# Side-chain preferences of a minibinder against RelE

The starting design is a helical minibinder of 93 residues, modelled with its first and third helices against the addiction module toxin RelE from Bacillales.

Target sequence: MKTLEDLQALVLEKYNVDLRFVEDVKQDIKAINKGHRQTVLLEILKRAKQGPLFKPDGVAESLHGDLHGFARIKSKSLNIRVIYRPVEGRPIRMEVIAIGPRDRKKAYRMAAERLQKFFMEMD

Starting design: SIRLVRRRERLKRMVRRVIERIAASPNFTAAELRDMIRQLQRIARRLRKLIREVKRAVRRDPRAFSSLERHAYFLLSAVKQFIKFLLRRLRAL

The predicted pose of the binder on its target:
Amino acid sequence: MKTLEDLQALVLEKYNVDLRFVEDVKQDIKAINKGHRQTVLLEILKRAKQGPLFKPDGVAESLHGDLHGFARIKSKSLNIRVIYRPVEGRPIRMEVIAIGPRDRKKAYRMAAERLQKFFMEMD
Amino acid sequence: SIRLVRRRERLKRMVRRVIERIAASPNFTAAELRDMIRQLQRIARRLRKLIREVKRAVRRDPRAFSSLERHAYFLLSAVKQFIKFLLRRLRAL
């Protein structure tokens, strides 16, 4: 599994999760060192397996403020965070808005600045 | 319950109509930009009122209303970003 498309196909087939990305996330992946990209994809896969919905239905917890209703996946080893919105349904949707540095402010700012594009692309 | 969901959906459609207007043209006069900003500001005020009502509903029945609350907050956050975008356009004229 090497691409976002490979990951999308895998999580849909195995876990009935519709994984989606705003266009800006393609560039977020390219900003990650090539050797680390697979690790980030595996962290997303793990969240899809564990249950991407908010507790108690899945494992996620909501962010606060302008990103209320979004969730965070932490890559402990890579200092990277994935910000997504879980949406109930059949399939469950995971809508990724940003992938950025563990610095909570930077990844959070990236996501917040994309909210209008996210509305246009996902809603 | 269904009343609150329908109010959120109506407000979402109102936001979408403004967004479609923004997307339909590359250029707007200052008057047009101010009009769109005023429309979004009115929608934001109505969303804040809705959120207060939804928060009360969540306190009574979190399972039934938490999703509605999250989506109402998202819509308000998106509206605030659209207002910021239009204000930047207006200042650039």
């Amino acid at each position: 599994m090497k691409t976002l498309e490979d990951l999308q196909a895998l999580v849909l087939e195995k876990y009935n999760v519709d994984l989606r990305f705003v266009e800006d996330v393609k560039q977020d992946i390219k900003a990650i060192n090539k050797g680390h990209r697979q690790t980030v994809l595996l962290e997303i896969l793990k969240r899809a397996k564990q249950g991407p919905l908010f507790k108690p239905d899945g494992v996620a917890e909501s962010l606060h403020g302008d990103l209320h209703g979004f969730a965070r996946i932490k890559s402990k080893s890579l200092n990277i965070r994935v910000i997504y919105r879980p949406v109930e349904g059949r399939p469950i949707r995971m809508e990724v808005i940003a992938i950025g540095p563990r610095d909570r402010k930077k990844a959070y700012r990236m996501a917040a600045e994309r909210l209008q594009k996210f509305f246009m692309e996902m809603d | 319950s269904i009343r609150l969901v329908r109010r959120r959906e109506r407000l979402k459609r109102m936001v979408r109509r403004v967004i479609e207007r923004i997307a339909a043209s590359p250029n707007f006069t200052a008057a047009e930009l101010r009009d769109m900003i005023r429309q979004l500001q009115r929608i934001a005020r109505r969303l804040r009122k809705l959120i207060r009502e939804v928060k009360r509903a969540v306190r009574r029945d979190p399972r039934a209303f938490s999703s509605l609350e999250r989506h109402a907050y998202f819509l308000l956050s998106a509206v605030k970003q659209f207002i910021k975008f239009l204000l930047r356009r207006l200042r650039a004229l």

Binder helix 3 supplies most of the interface. Its R70, Y73, S77 and K80 meet the target loop spanning D66 to G69, while its F74, L75, A78, Q81, F82 and F85 lie along the target helix bearing L115, Q116, F119 and M120. From helix 1, V15 and I19 reach target F119, and K12 and R16 reach target D123.

All structures and binding outcomes here are computed, and none is measured.

## 1. R16H/S67H

Histidines replace binder R16, which hydrogen-bonds to the backbone of target D123, and binder S67, which grazes target E88. The modelled interface deteriorates. H16 rests on target F119 without the hydrogen bond, and H67 only brushes target V87 and E88. The lost bond is a plausible cause, although neither mutation is tested alone.

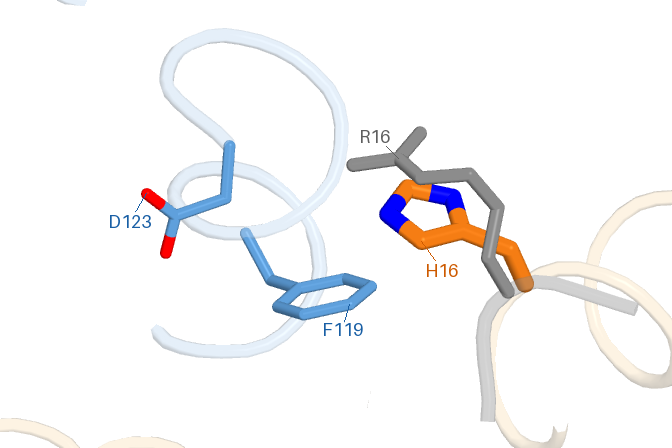
R16H near target F119 and D123, with the old side chain gray, the new one orange and target residues blue. Only one of the repeated predictions is pictured each time, with dashes for its possible hydrogen bonds; the text counts only contacts that most of the models share.

## 2. F85Y

Binder F85, which lies against target Q116, gains a hydroxyl group. This is predicted to be strongly deleterious, and no reliable complex is obtained. The longer ring substituent may not fit beside the target helix.

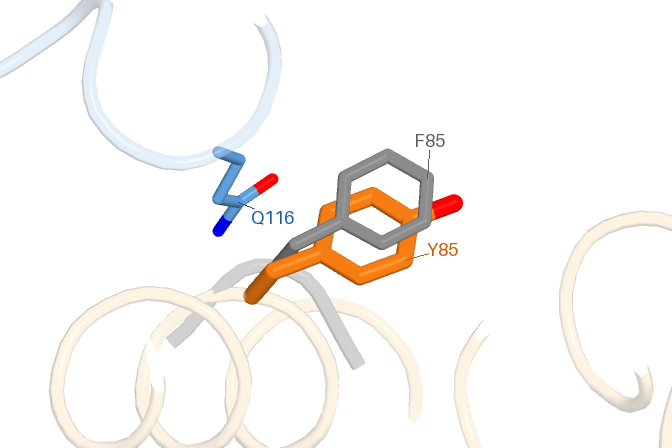
F85Y beside target Q116.

## 3. Q81F

Phenylalanine replaces binder Q81, a neighbor of target L115. The mutation is predicted to diminish binding. F81 reaches target F70, L115 and F119, but the binder shifts, separating its V15, R70 and F74 from target F119, G69 and L115, respectively. Accommodating the ring appears to cost more than it gains.

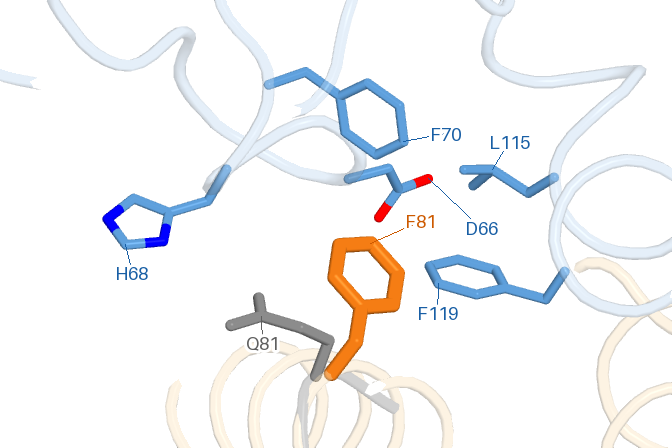
Q81F with target D66, H68, F70, L115 and F119, the old binder superimposed on the new pose.

## 4. K80E/F82Y

This variant reverses the charge of binder K80, salt-bridged to target D66, and adds a hydroxyl to binder F82, which touches target Q116, F119 and M120. The modelled interface deteriorates sharply, leaving the binder's placement uncertain. Repulsion from D66 or a polar group among nonpolar side chains could each contribute.

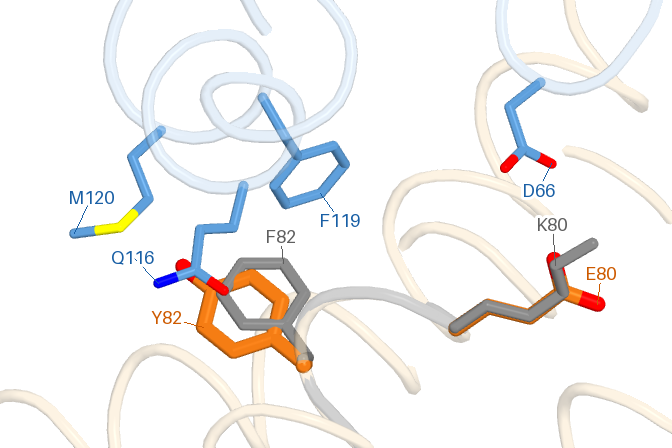
K80E/F82Y with target D66, Q116, F119 and M120, the variant superimposed on the earlier pose.

## 5. F74R/F82G

Binder F74, nestled among target F70, R85, L115, F118 and F119, becomes arginine, while binder F82 loses the side chain facing target Q116, F119 and M120. The pair is predicted to diminish binding greatly, and no dependable pose emerges. A positive charge probably suits this largely nonpolar pocket poorly, especially near target R85, but glycine may also weaken the helix.

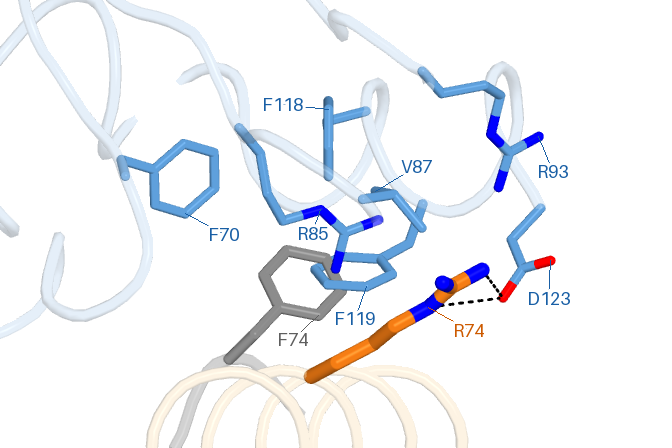
F74R among target F70, R85, V87, R93, F118, F119 and D123.

## 6. I19L

Binder I19, in contact with target F119 and M120, becomes its isomer leucine. The exchange is predicted to be highly deleterious. No trustworthy pose is available to explain it, but the similar size and hydrophobicity suggest that shape matters here.

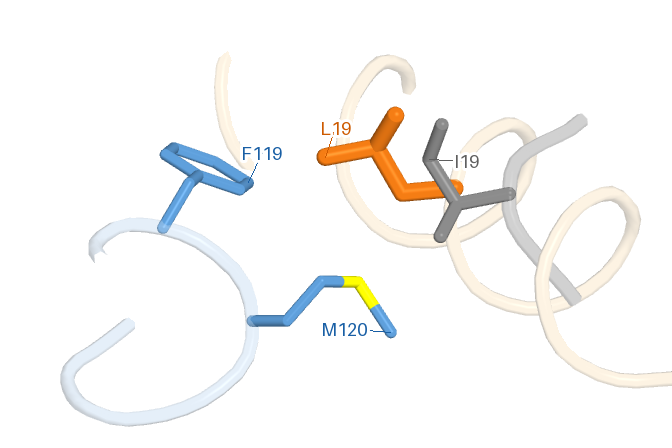
I19L beside target F119 and M120.

## 7. K12M

Methionine replaces binder K12, which rests against target D123. The modelled interface deteriorates severely, with no well-defined docking. Lysine may offer useful positive charge near this acidic residue, although the starting model shows no salt bridge between them.

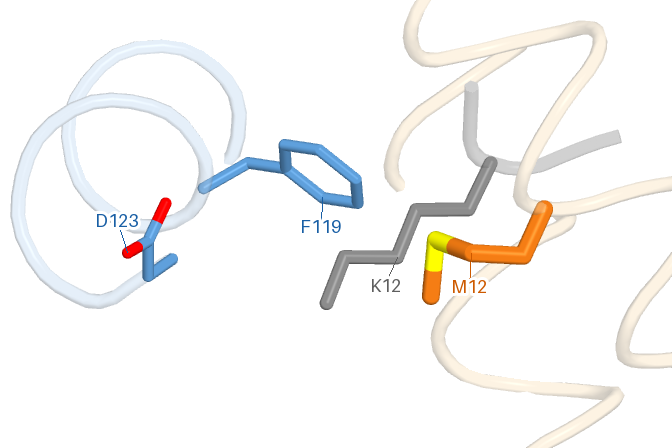
K12M near target F119 and D123.

## 8. R70K

Binder R70 lies against target F54, H68 and G69, and lysine preserves its charge. The mutation is predicted to diminish binding markedly, and the binder cannot be placed reliably. Positive charge alone seems insufficient here, but the contacts do not explain so large a loss.

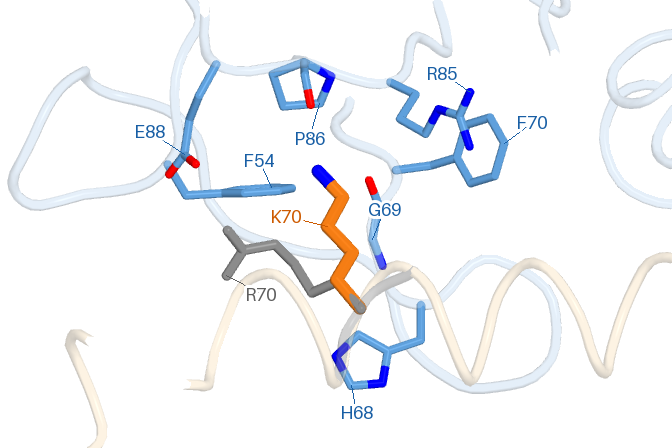
R70K with target F54, H68, G69 and nearby residues, the variant superimposed on the earlier pose.

## 9. Q81T

A shorter polar side chain replaces binder Q81 beside target L115. The change is predicted to be deleterious. T81 makes a backbone hydrogen bond with target Q116 in place of the L115 contact. Threonine's shorter reach or lower helix propensity may outweigh that bond.

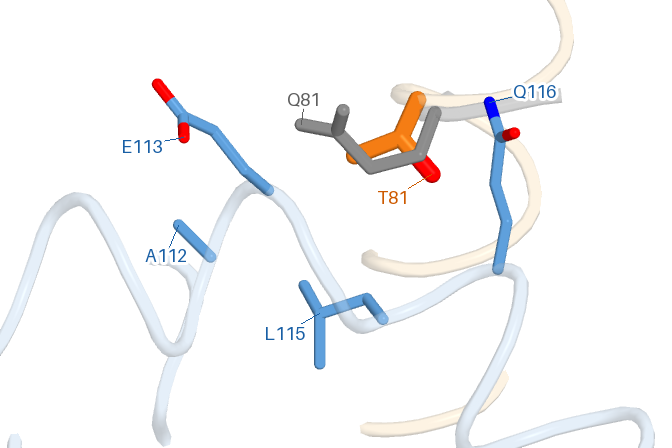
Q81T with target A112, E113, L115 and Q116.

## 10. Y73H/S77K

Histidine replaces binder Y73, which leans on target H68, and lysine replaces binder S77, which hydrogen-bonds to the backbone of target D66. Together they are predicted to be very deleterious, and the pose is unresolved. The smaller ring may cover H68 less well, or lysine may crowd the loop.

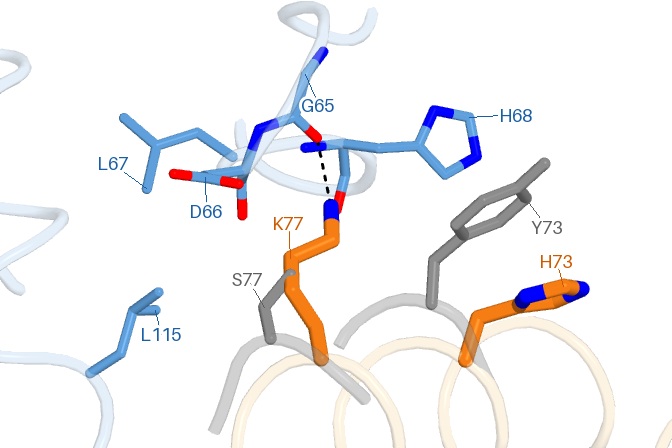
Y73H/S77K with target G65, D66, L67, H68 and L115.

## 11. Q81G

Glycine removes the side chain with which binder Q81 touches target L115. The modelled interface deteriorates greatly, and no credible arrangement remains. With phenylalanine and threonine also unfavorable, glutamine may offer a useful balance of reach, modest bulk and helix stability.

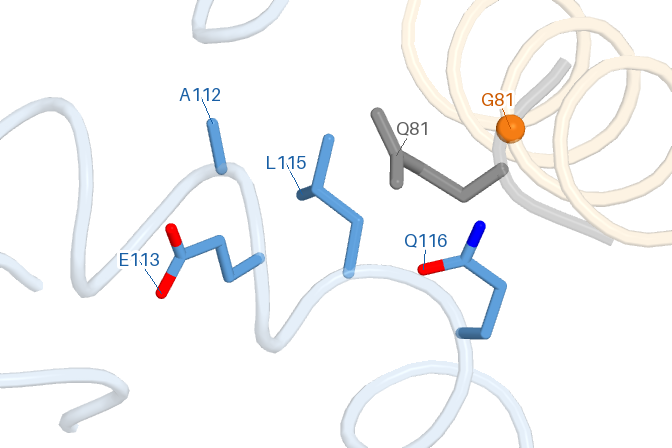
Q81G with target A112, E113, L115 and Q116.

## 12. Y73N

The ring of binder Y73, set against target H68, gives way to a small amide. This is predicted to diminish binding steeply, with no reliable pose to inspect. Asparagine probably cannot reproduce the broad aromatic surface that tyrosine presents to histidine.

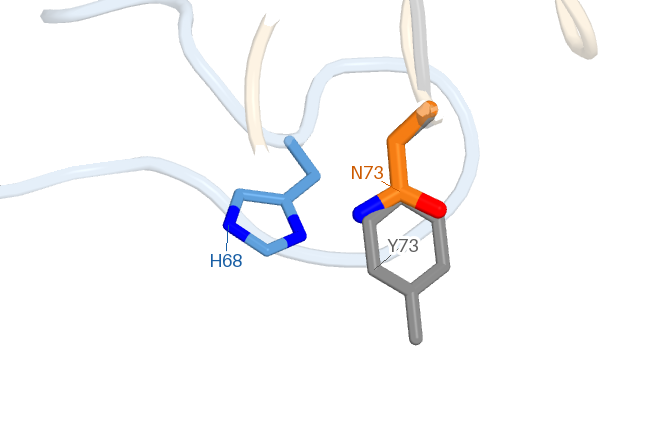
Y73N beside target H68, the variant superimposed on the earlier pose.

## 13. F82K

Lysine replaces binder F82 opposite target Q116, F119 and M120. The mutation is predicted to be strongly deleterious, leaving the complex ill-defined. A charge next to nonpolar F119 and M120 is a likely liability, since burying it strips away water.

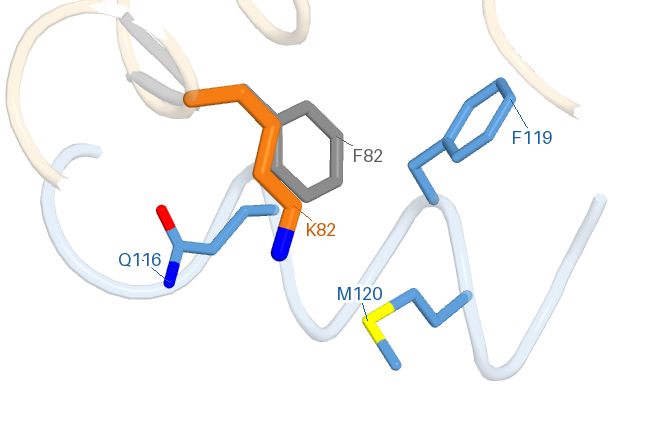
F82K with target Q116, F119 and M120, the variant superimposed on the earlier pose.

## 14. I19F

An aromatic ring replaces binder I19, which touches target F119 and M120. The modelled interface improves greatly, and I19F enters the working design. F19 contacts only target M120, so the gain does not come from additional partners. Its flat face may fit the methionine better than isoleucine or leucine can.

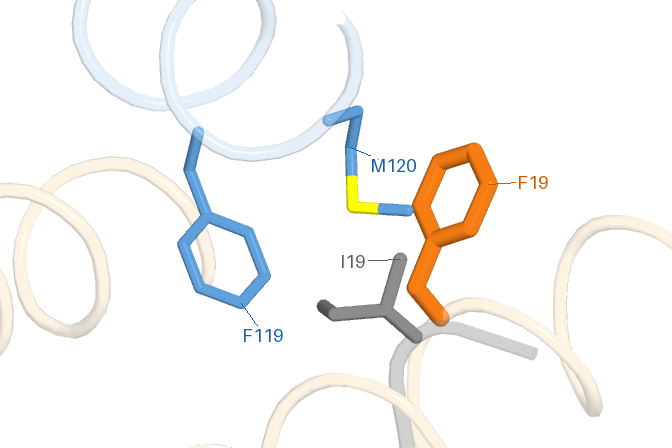
I19F beside target F119 and M120.

## 15. F19W

Binder F19, now resting on target M120, is enlarged to tryptophan. The mutation is predicted to be neutral, so the working design keeps F19. W19 retains the M120 contact, suggesting that either aromatic face serves and that extra size adds little.

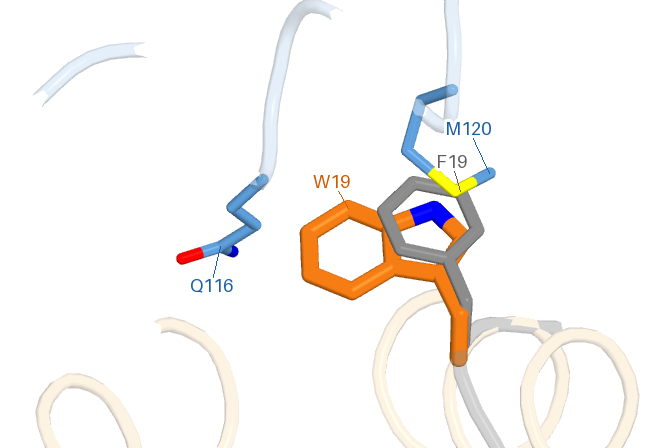
F19W with target Q116 and M120.

## 16. F85N

Asparagine replaces binder F85 against target Q116. This is predicted to boost binding and is carried forward. N85 hydrogen-bonds to Q116, binder R16 gains contact with target M120, and binder Q81 trades target L115 for E113. A compact amide appears to suit Q116 better than either phenylalanine or tyrosine.

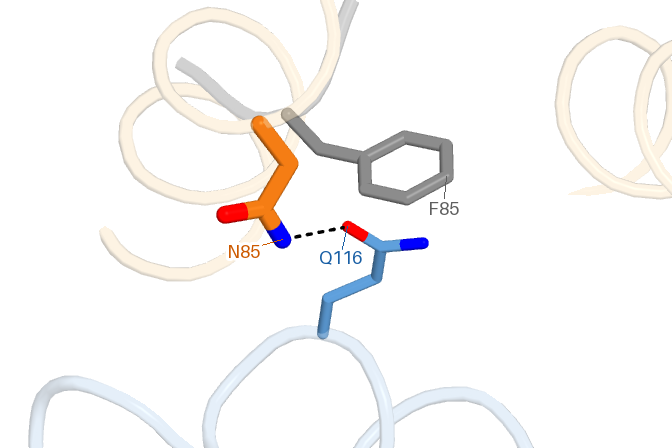
F85N beside target Q116.

## 17. S77N/F82A

Binder S77, hydrogen-bonded to the backbone of target D66, becomes asparagine, and binder F82, now touching only target Q116, becomes alanine. The pair is predicted to be beneficial, and both join the working design.

N77 hydrogen-bonds to the backbones of target G65 and D66, while A82 still touches Q116. Binder F19, R70 and H71 gain contacts with target F119, H68 and D123, respectively, the last a hydrogen bond. Binder R16 leaves target M120, and binder K80 loses its salt bridge to D66. Asparagine may grip the loop better and alanine may make room for F19, but their contributions cannot be separated.

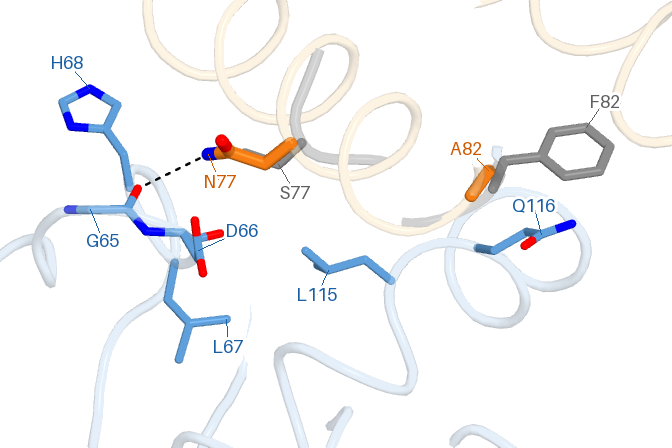
S77N/F82A with target G65, D66, L67, H68, L115 and Q116.

## 18. R70D

Aspartate reverses the charge of binder R70, which touches target F54, H68 and G69. Predicted binding is essentially unchanged, and the working design retains arginine. D70 loses F54 but stays against H68 and G69 and hydrogen-bonds to H68, while binder S67 gains a hydrogen bond to target E88. These bonds may offset the lost packing.

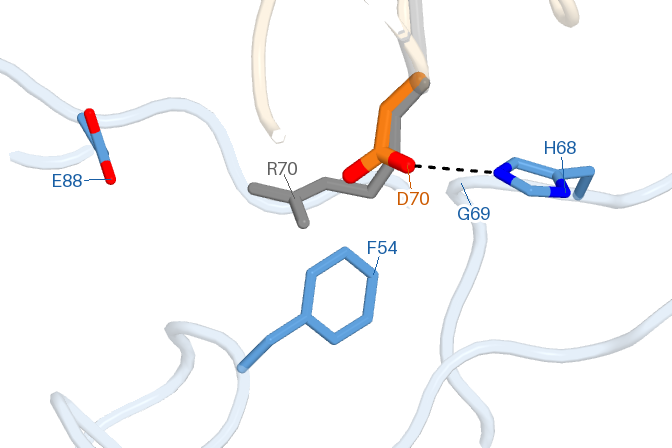
R70D with target F54, H68, G69 and E88.

## The best design and what the target favors

The top-ranked design carries I19F/S77N/F82A/F85N and is predicted to bind far better than the start, with a confidently modelled interface.

Final design: SIRLVRRRERLKRMVRRVFERIAASPNFTAAELRDMIRQLQRIARRLRKLIREVKRAVRRDPRAFSSLERHAYFLLNAVKQAIKNLLRRLRAL

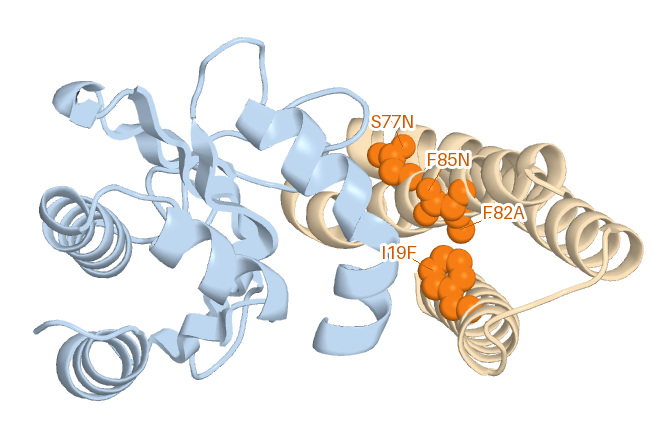
The final complex, with the target pale blue, the binder pale orange and side chains that differ from the start as orange spheres.

The predictions favor a nonpolar center around target L115, F119 and M120. Binder F74 fills the pocket there, supported by V15, L75 and A78, and binder position 19 does best with an aromatic ring against M120. Binder position 82 can be small, at least alongside F19, N77 and N85, whereas lysine there is disfavored.

Around this center, the models favor binder amides: N85 for target Q116, Q81 along the target helix and, in combination with A82, N77 for the backbone of target G65 and D66. They also favor keeping binder Y73 on target H68, and binder K12 and probably R16 near target D123. Binder position 70 follows no simple charge rule, since lysine fares badly in the starting design while aspartate is tolerated in the final one.

The predictions argue against charges in the nonpolar center, tyrosine at binder position 85, and bulky, β-branched or absent side chains at 81. They also caution against assuming that conservative exchanges such as I19L or R70K are harmless.